# Fitting a minibinder to a helix of a Lactobacillaceae acyltransferase

The surface this binder covers is a helical stretch near the N-terminus of the target sequence, an acyltransferase from Lactobacillaceae or possibly one domain of it. Isoleucines, leucines and a tyrosine form a nonpolar strip there, bordered by positively charged lysines and arginines.

Target sequence: MLEKILNAINHYRVLLKYKIIYKEKLNVGRGIRFRGNSRFSISTNAEVMIGNNVFINDGCSINSRKSVVIGNDTIIGEGVKIYDHNHRFNKQMKKSQQGFSVAPVKIGSNCWIGSNVVILKGVHIGNNTVIGAGVVLDKSVGSNKIVTANRKIKIDKINYKINYKE

Starting minibinder, 68 residues: FELNKDDEEEVEAEMRMVALALYLEYKAEGFVVDKDGNPYNGEETDLEYLEFEEFFEATKKELRKLIQ

Computed backbone of the complex, before any changes:
Amino acid sequence: MLEKILNAINHYRVLLKYKIIYKEKLNVGRGIRFRGNSRFSISTNAEVMIGNNVFINDGCSINSRKSVVIGNDTIIGEGVKIYDHNHRFNKQMKKSQQGFSVAPVKIGSNCWIGSNVVILKGVHIGNNTVIGAGVVLDKSVGSNKIVTANRKIKIDKINYKINYKE
Amino acid sequence: FELNKDDEEEVEAEMRMVALALYLEYKAEGFVVDKDGNPYNGEETDLEYLEFEEFFEATKKELRKLIQ
């Protein structure tokens, strides 16, 4: 009971904080929920649009220089990072002075974005799709898909040093 | 957290609790809050420090939209 009340206060605290700063650039539907704290950074000519009943877990970062859209009922895991931009790097000048390459990000409705997923610029995710934890997603995904990293864990014994002498 | 939304006293209590949580966060972080409720993050100027009631009144309109 008390935990549910405190969580509800937290949802609106996070939302009020960023609505004051970003105003019309941050559009959020009804029923948004935040666990812990998450961050929004929305550039001058950018927007973030979030649908109804979206849940955003602790430690997420949504950083928009163009457009980030999240559909209704989507669940965002802990530590998810969403970028619709990347620093340019291929001009003969300091990296900090090369500006940004931008492309909108869209996450559909009723998605489950696993913990520590990174969503890169231009990615579109269809409805009802699951992105497995730890995925760095640089390609769009259709609806009704599950994305996992095709990586095998290597498990070896620790090779302890052997004491030859007593 | 669903208070009776037709009860203005319950809605205002909820808004006040949310505003207080944000106000205390700003105070703990050392931010100065201007009369519109925005955190100061520019060059040094003459600033007005808001008491909580002033902060609540400055943010109440937006907060009502968010809760309703």

The binder lays two helices against this surface. Its first helix reaches target I9, Y12, R13, L16 and K17, and its second reaches target Y12, L15, L16, K19 and I20. All structures and effects on binding described here are computed predictions, not measurements. Each trial makes one edit to the template, meaning the best design so far, and is judged against it.

## The middle of the contact face

Trial 1 makes E62W in the binder's second helix, where the glutamate rests against target L16 and K19. The edit is computed to be unfavorable. The variant has no reliably predicted placement, so its contacts cannot be read. Tryptophan may be too bulky here, and it also removes a negative charge from beside a lysine.

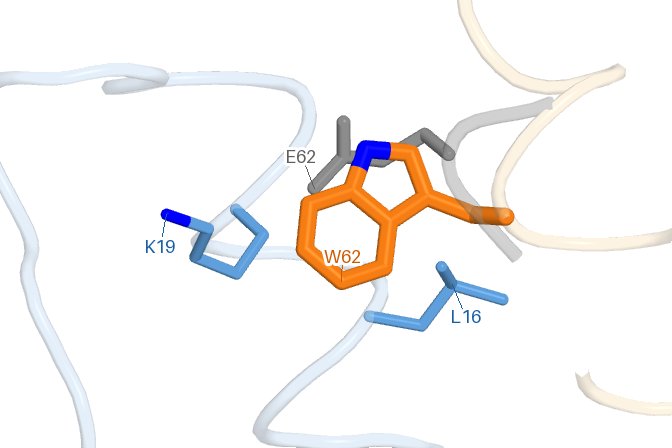
Binder edit E62W beside target L16 and K19, with the old side chain in gray, the new one in orange and target residues in blue. The close-ups each come from a single predicted structure, whose polar contacts are dashed; the text follows the consensus of the predictions, so the two can differ.

Trial 2, L22D, changes a leucine of the first helix that lies against target R13, L16 and K17. The result is a predicted loss, and the pose becomes uncertain. An acid might seem suited to two basic neighbors, but arginine and lysine have long hydrocarbon stems. Leucine probably covers those stems, along with target L16, in a way that a short, charged aspartate cannot.

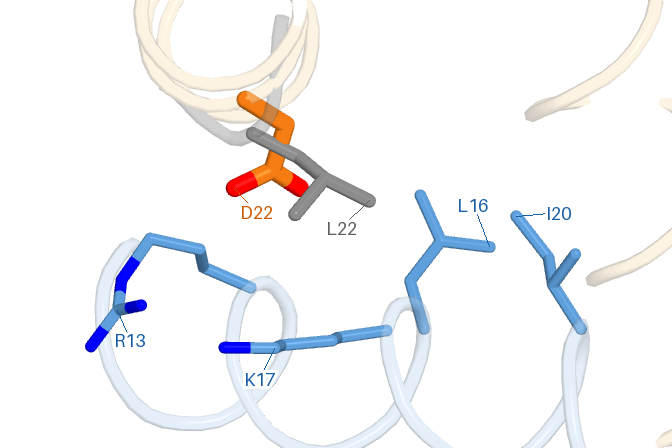
L22D laid onto the earlier design's pose, with target R13, L16, K17 and I20.

One turn along, binder E25 forms salt bridges with target R13 and K17. Trial 3 tests E25Q, which is inferior by the score and gives no dependable model of the complex. Glutamine keeps nearly the shape of glutamate while dropping the charge, so the comparison suggests that the charge itself matters.

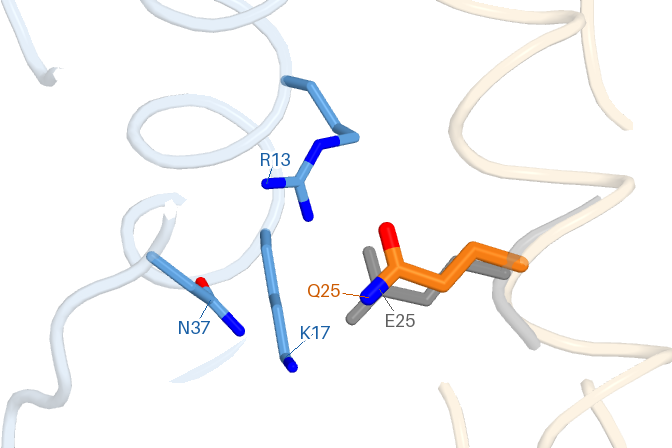
E25Q laid onto the earlier design's pose, with target R13, K17 and N37.

In trial 4, T59D replaces a threonine of the second helix that touches target L16 and I20. This is predicted to be harmful. Where the variant would sit is unclear, but a likely cost is stripping water from a carboxylate to place it against two nonpolar side chains.

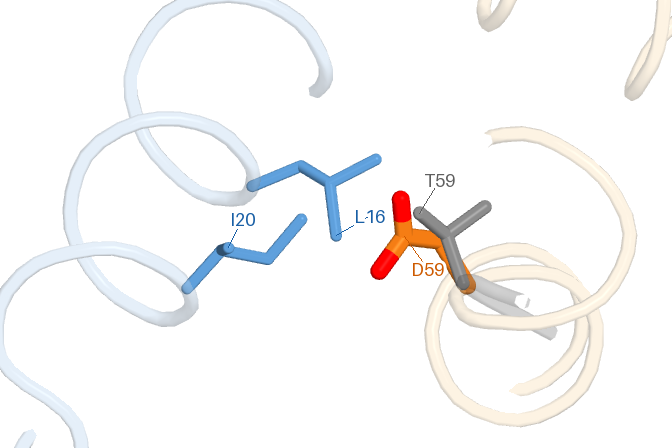
T59D next to target L16 and I20.

## The second helix over target L16

Still working from the starting design, trial 5 makes L63I at a leucine that contacts target L16. The edit is predicted to be harmless, leaving the design about level, and it is not carried forward. Isoleucine meets the same target residue, which suggests that the site tolerates different branching in a nonpolar side chain of the same size.

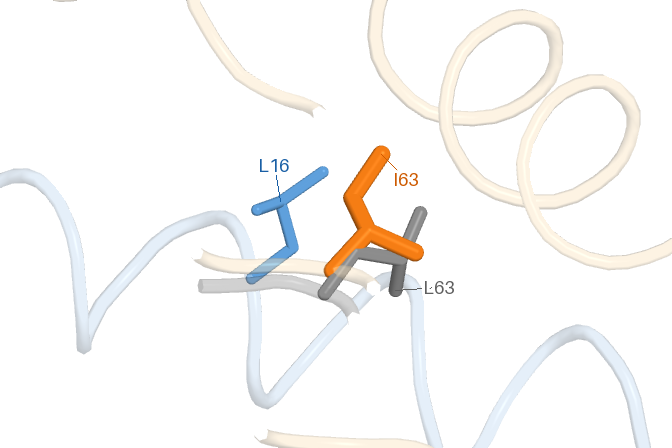
L63I beside target L16.

Trial 6, L63K, puts lysine in place of that same leucine facing target L16. It is computed to be unfavorable, with no trustworthy pose to inspect. Taken together, the variants here point to a need for nonpolar character. Lysine brings a charge to a greasy contact, and the surrounding target surface is already positive.

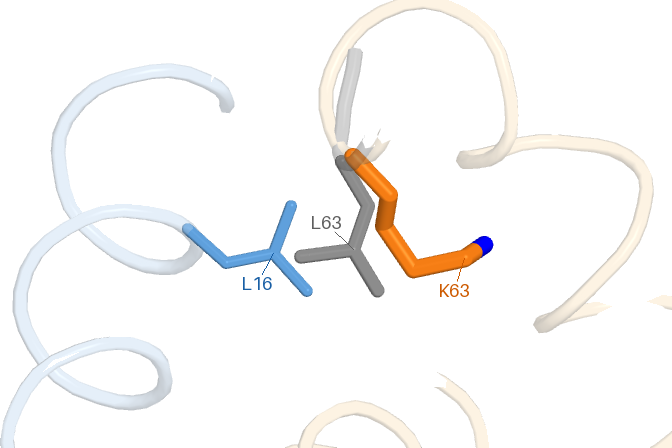
L63K beside target L16.

Trial 7 returns to the glutamate lying on target L16 and K19, this time with E62Y. The variant is inferior by the score and cannot be placed with confidence. Both aromatic replacements fare alike, although they leave open whether added bulk or lost charge is responsible. The starting design remains the template.

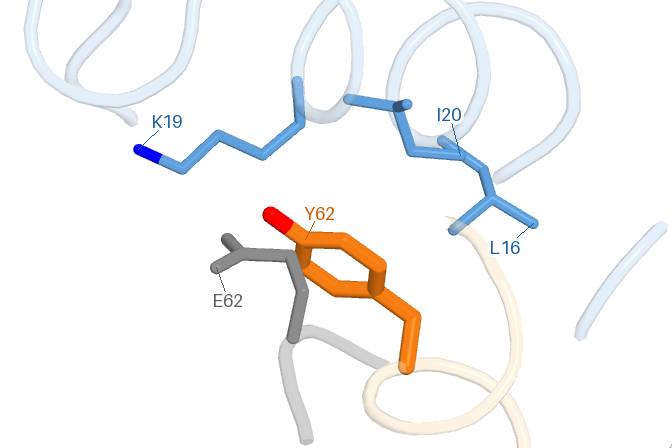
E62Y with target L16, K19 and I20.

## Along the first helix

Binder A19 lies in the first helix and makes no consistent contact with the target. Trial 8 tests A19I, and the outcome is a predicted gain, so the edit joins the template. The isoleucine only grazes target L16, but contacts change elsewhere: binder F1 reaches target I9, binder L3 and L63 reach target Y12, and binder T59 leaves target L16. So light a touch hardly explains the gain. The larger side chain may instead adjust how the binder's helices settle together.

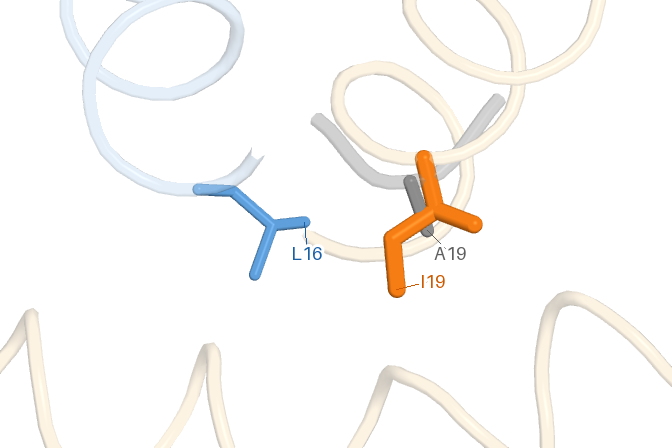
A19I near target L16.

Trial 9 makes E29D toward the end of the same helix, where the glutamate has no stable partner on the target. The edit is computed to be neutral, and the template keeps its glutamate. Aspartate finds no lasting contact either, so side-chain length appears to matter little as long as the residue is acidic.

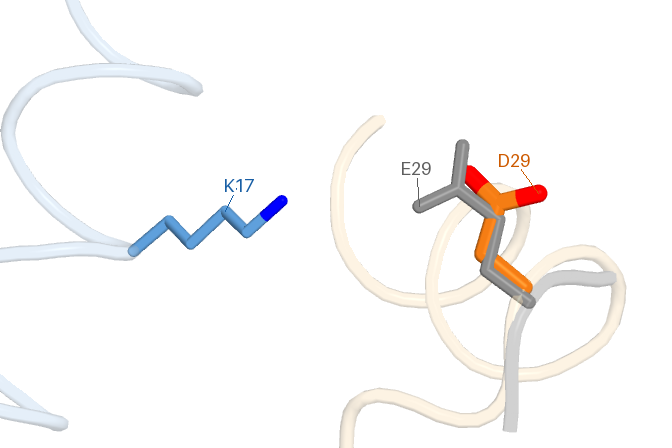
E29D with target K17.

Trial 10 gives that same noncontacting position an aromatic ring through E29Y. The result is a large predicted loss, and the binder's placement becomes unreliable. Direct contacts do not explain this. Either acid may offer a longer-range attraction to the basic surface around target K17, which tyrosine would lose, or the ring may disturb the binder's own structure.

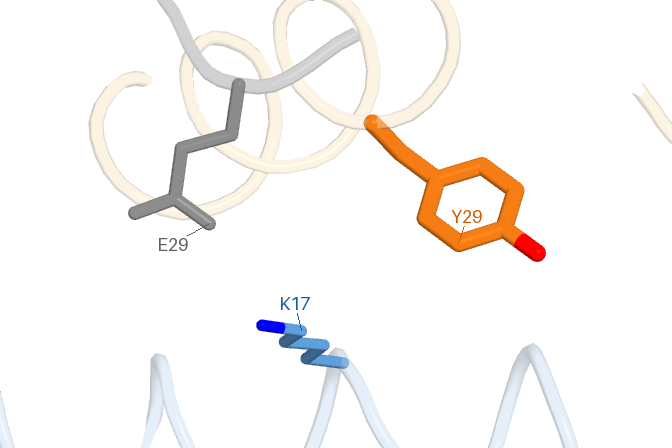
E29Y laid onto the earlier design's pose, with target K17.

In trial 11, L22Y replaces the leucine nestled among target R13, L16 and K17. The variant is far inferior by the score, and no credible pose emerges. Tyrosine may overfill the space between the helices. Since aspartate is also unfavorable here, the site seems to call for both moderate size and a nonpolar surface.

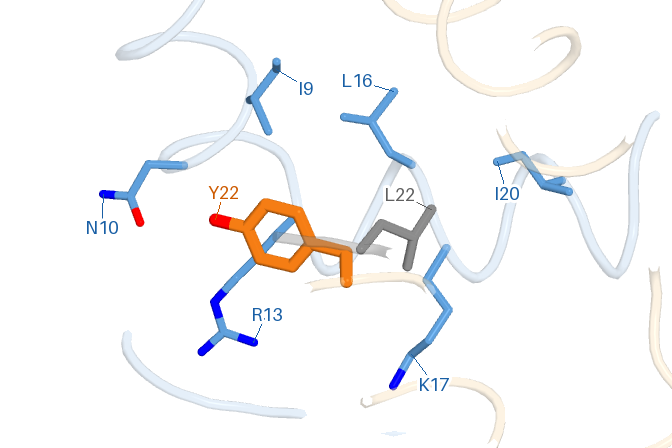
L22Y among target I9, N10, R13, L16, K17 and I20.

Trial 12, E25W, exchanges the glutamate that bridges target R13 and K17 for tryptophan. It is predicted to be very harmful, leaving the arrangement of the complex in doubt. Like glutamine, tryptophan cannot form the salt bridges, and its bulk may add a further penalty. The two edits are judged against different templates, however, so their losses are not directly comparable.

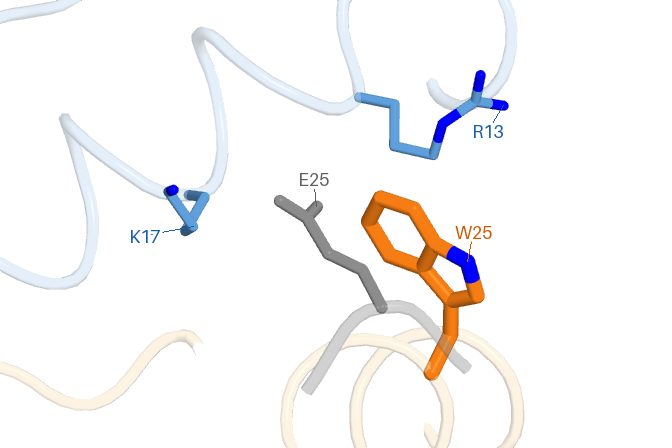
E25W facing target R13 and K17.

## The patch around target A8, I9 and Y12

The template carries only A19I when trial 13 makes E14F, early in the first helix, at a glutamate with no persistent target contact. This edit is computed to be favorable and is carried forward. The phenylalanine lies across target A8, I9 and Y12, probably burying nonpolar surface that glutamate leaves uncovered. The pose also shifts: binder F1 trades target I9 for target K4, while target Y12 gains binder L66 and loses binder L3. Some of the benefit may come from that reseating.

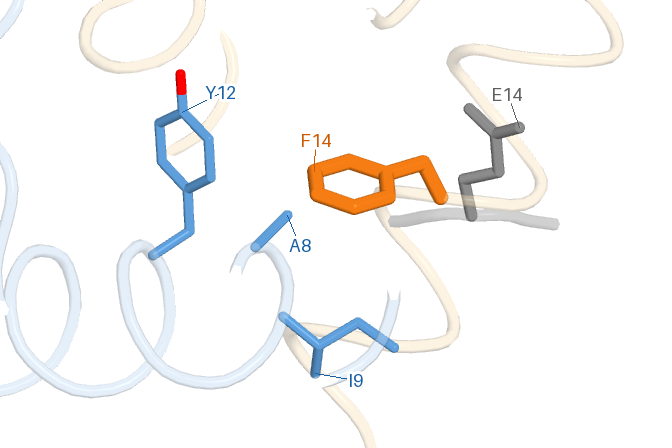
E14F with target A8, I9 and Y12.

Trial 14 enlarges the ring that now covers target A8, I9 and Y12, using F14W. A predicted loss follows, so phenylalanine stays. Tryptophan keeps target A8 and I9 but no longer meets Y12. The binder moves, bringing its Y26 against target K17 and taking its E62 away from target K19. The patch apparently fits a single ring better than a fused pair.

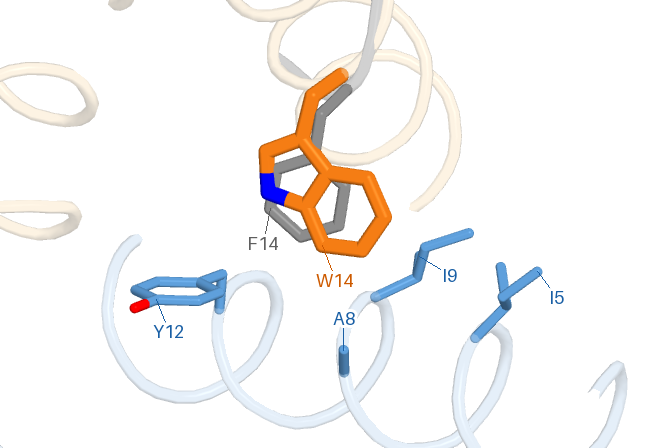
F14W with target I5, A8, I9 and Y12.

## The loops and the second helix

Binder F31 sits in the loop after the first helix and, in the current template, touches target I21. Trial 15 makes F31I. The variant is superior by the score and becomes the template, now A19I+E14F+F31I. The isoleucine has no regular contact with the target, but the pose shifts and binder Y26 settles against target K17. A smaller loop residue may let the binder seat more comfortably. That new contact is not a full explanation, since it also appears with the unfavorable F14W.

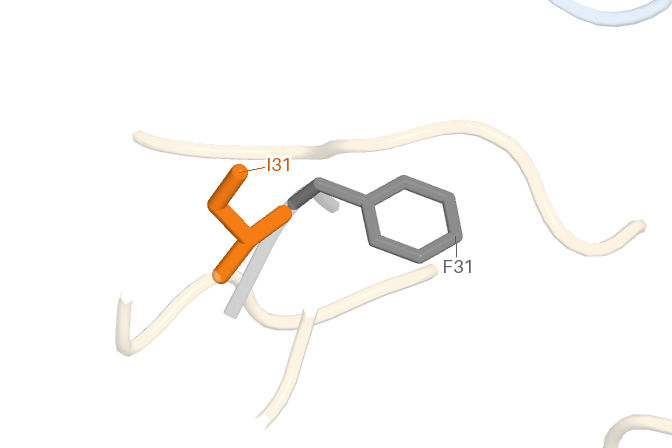
F31I with the old binder laid onto the new pose and no target residue near enough to be drawn.

Trial 16 introduces E62P in the second helix, where the glutamate now contacts target L16, K19 and I20. The edit is predicted to be harmful and is dropped. Proline merely brushes target L16, and because it lacks a backbone amide hydrogen, it may also distort the helix. Tryptophan, tyrosine and proline all lose to glutamate here, consistent with a preference for a flexible acid beside target K19.

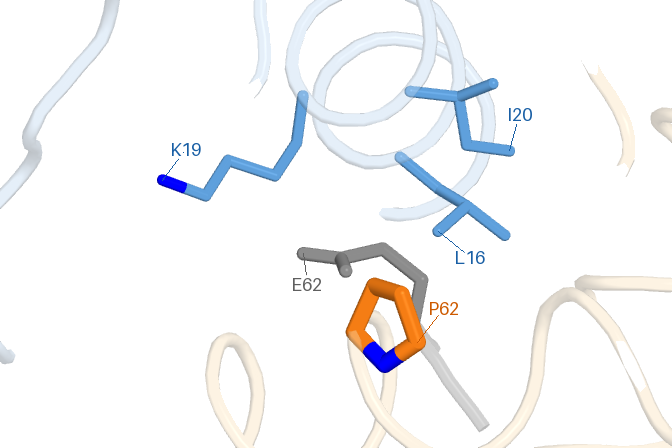
E62P with target L16, K19 and I20.

At the binder's N-terminus, F1 rests on target K4, I5 and A8. Trial 17 adds a hydroxyl to its ring with F1Y. The two designs are about even by the score, and the template is unchanged. Tyrosine touches the same target residues, so the ring probably supplies the contact while the hydroxyl makes little difference.

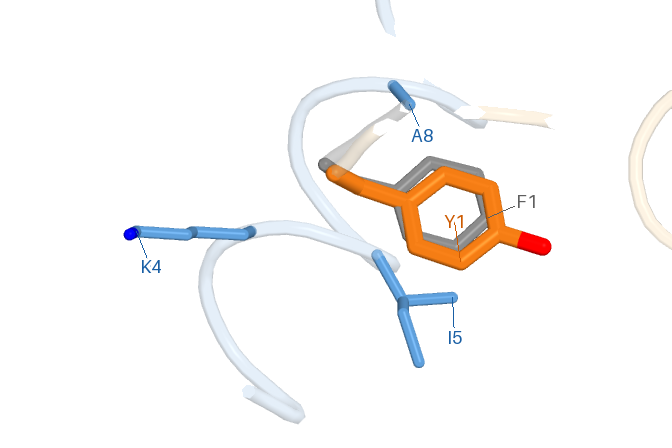
F1Y against target K4, I5 and A8.

## The interface as a whole

The best design of the series is E14F+A19I+F31I, which is far superior to the start by the score and has a confidently predicted interface.

Final sequence: FELNKDDEEEVEAFMRMVILALYLEYKAEGIVVDKDGNPYNGEETDLEYLEFEEFFEATKKELRKLIQ

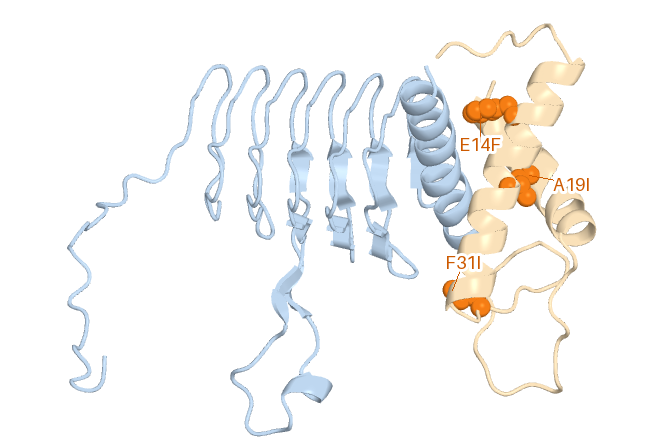
The whole final complex, with the target in pale blue, the binder in pale orange and the side chains that differ from the start as orange spheres.

The predictions favor a binder that covers the target's nonpolar strip with side chains of fitting size. On the binder, that means phenylalanine at position 14 over target A8, I9 and Y12, leucine at 22 among target R13, L16 and K17, and leucine or isoleucine at 63 against target L16. Binder position 1 accepts phenylalanine or tyrosine. Binder M17, V18, A21, Y26, P39, L66 and I67 complete the modelled contact surface, although no trial tests them.

Along the target's basic border, the predictions favor acids: binder E25 for its salt bridges to target R13 and K17, binder E62 beside target K19, and either glutamate or aspartate at binder position 29. They also favor isoleucine at binder positions 19 and 31, where the benefit is probably indirect.

The binder edits they count against are aspartate at 22 or 59, lysine at 63, loss of the acid at 25, 29 or 62, proline within the second helix at 62, and larger rings where a smaller side chain already fits, as with tyrosine at 22 and tryptophan at 14.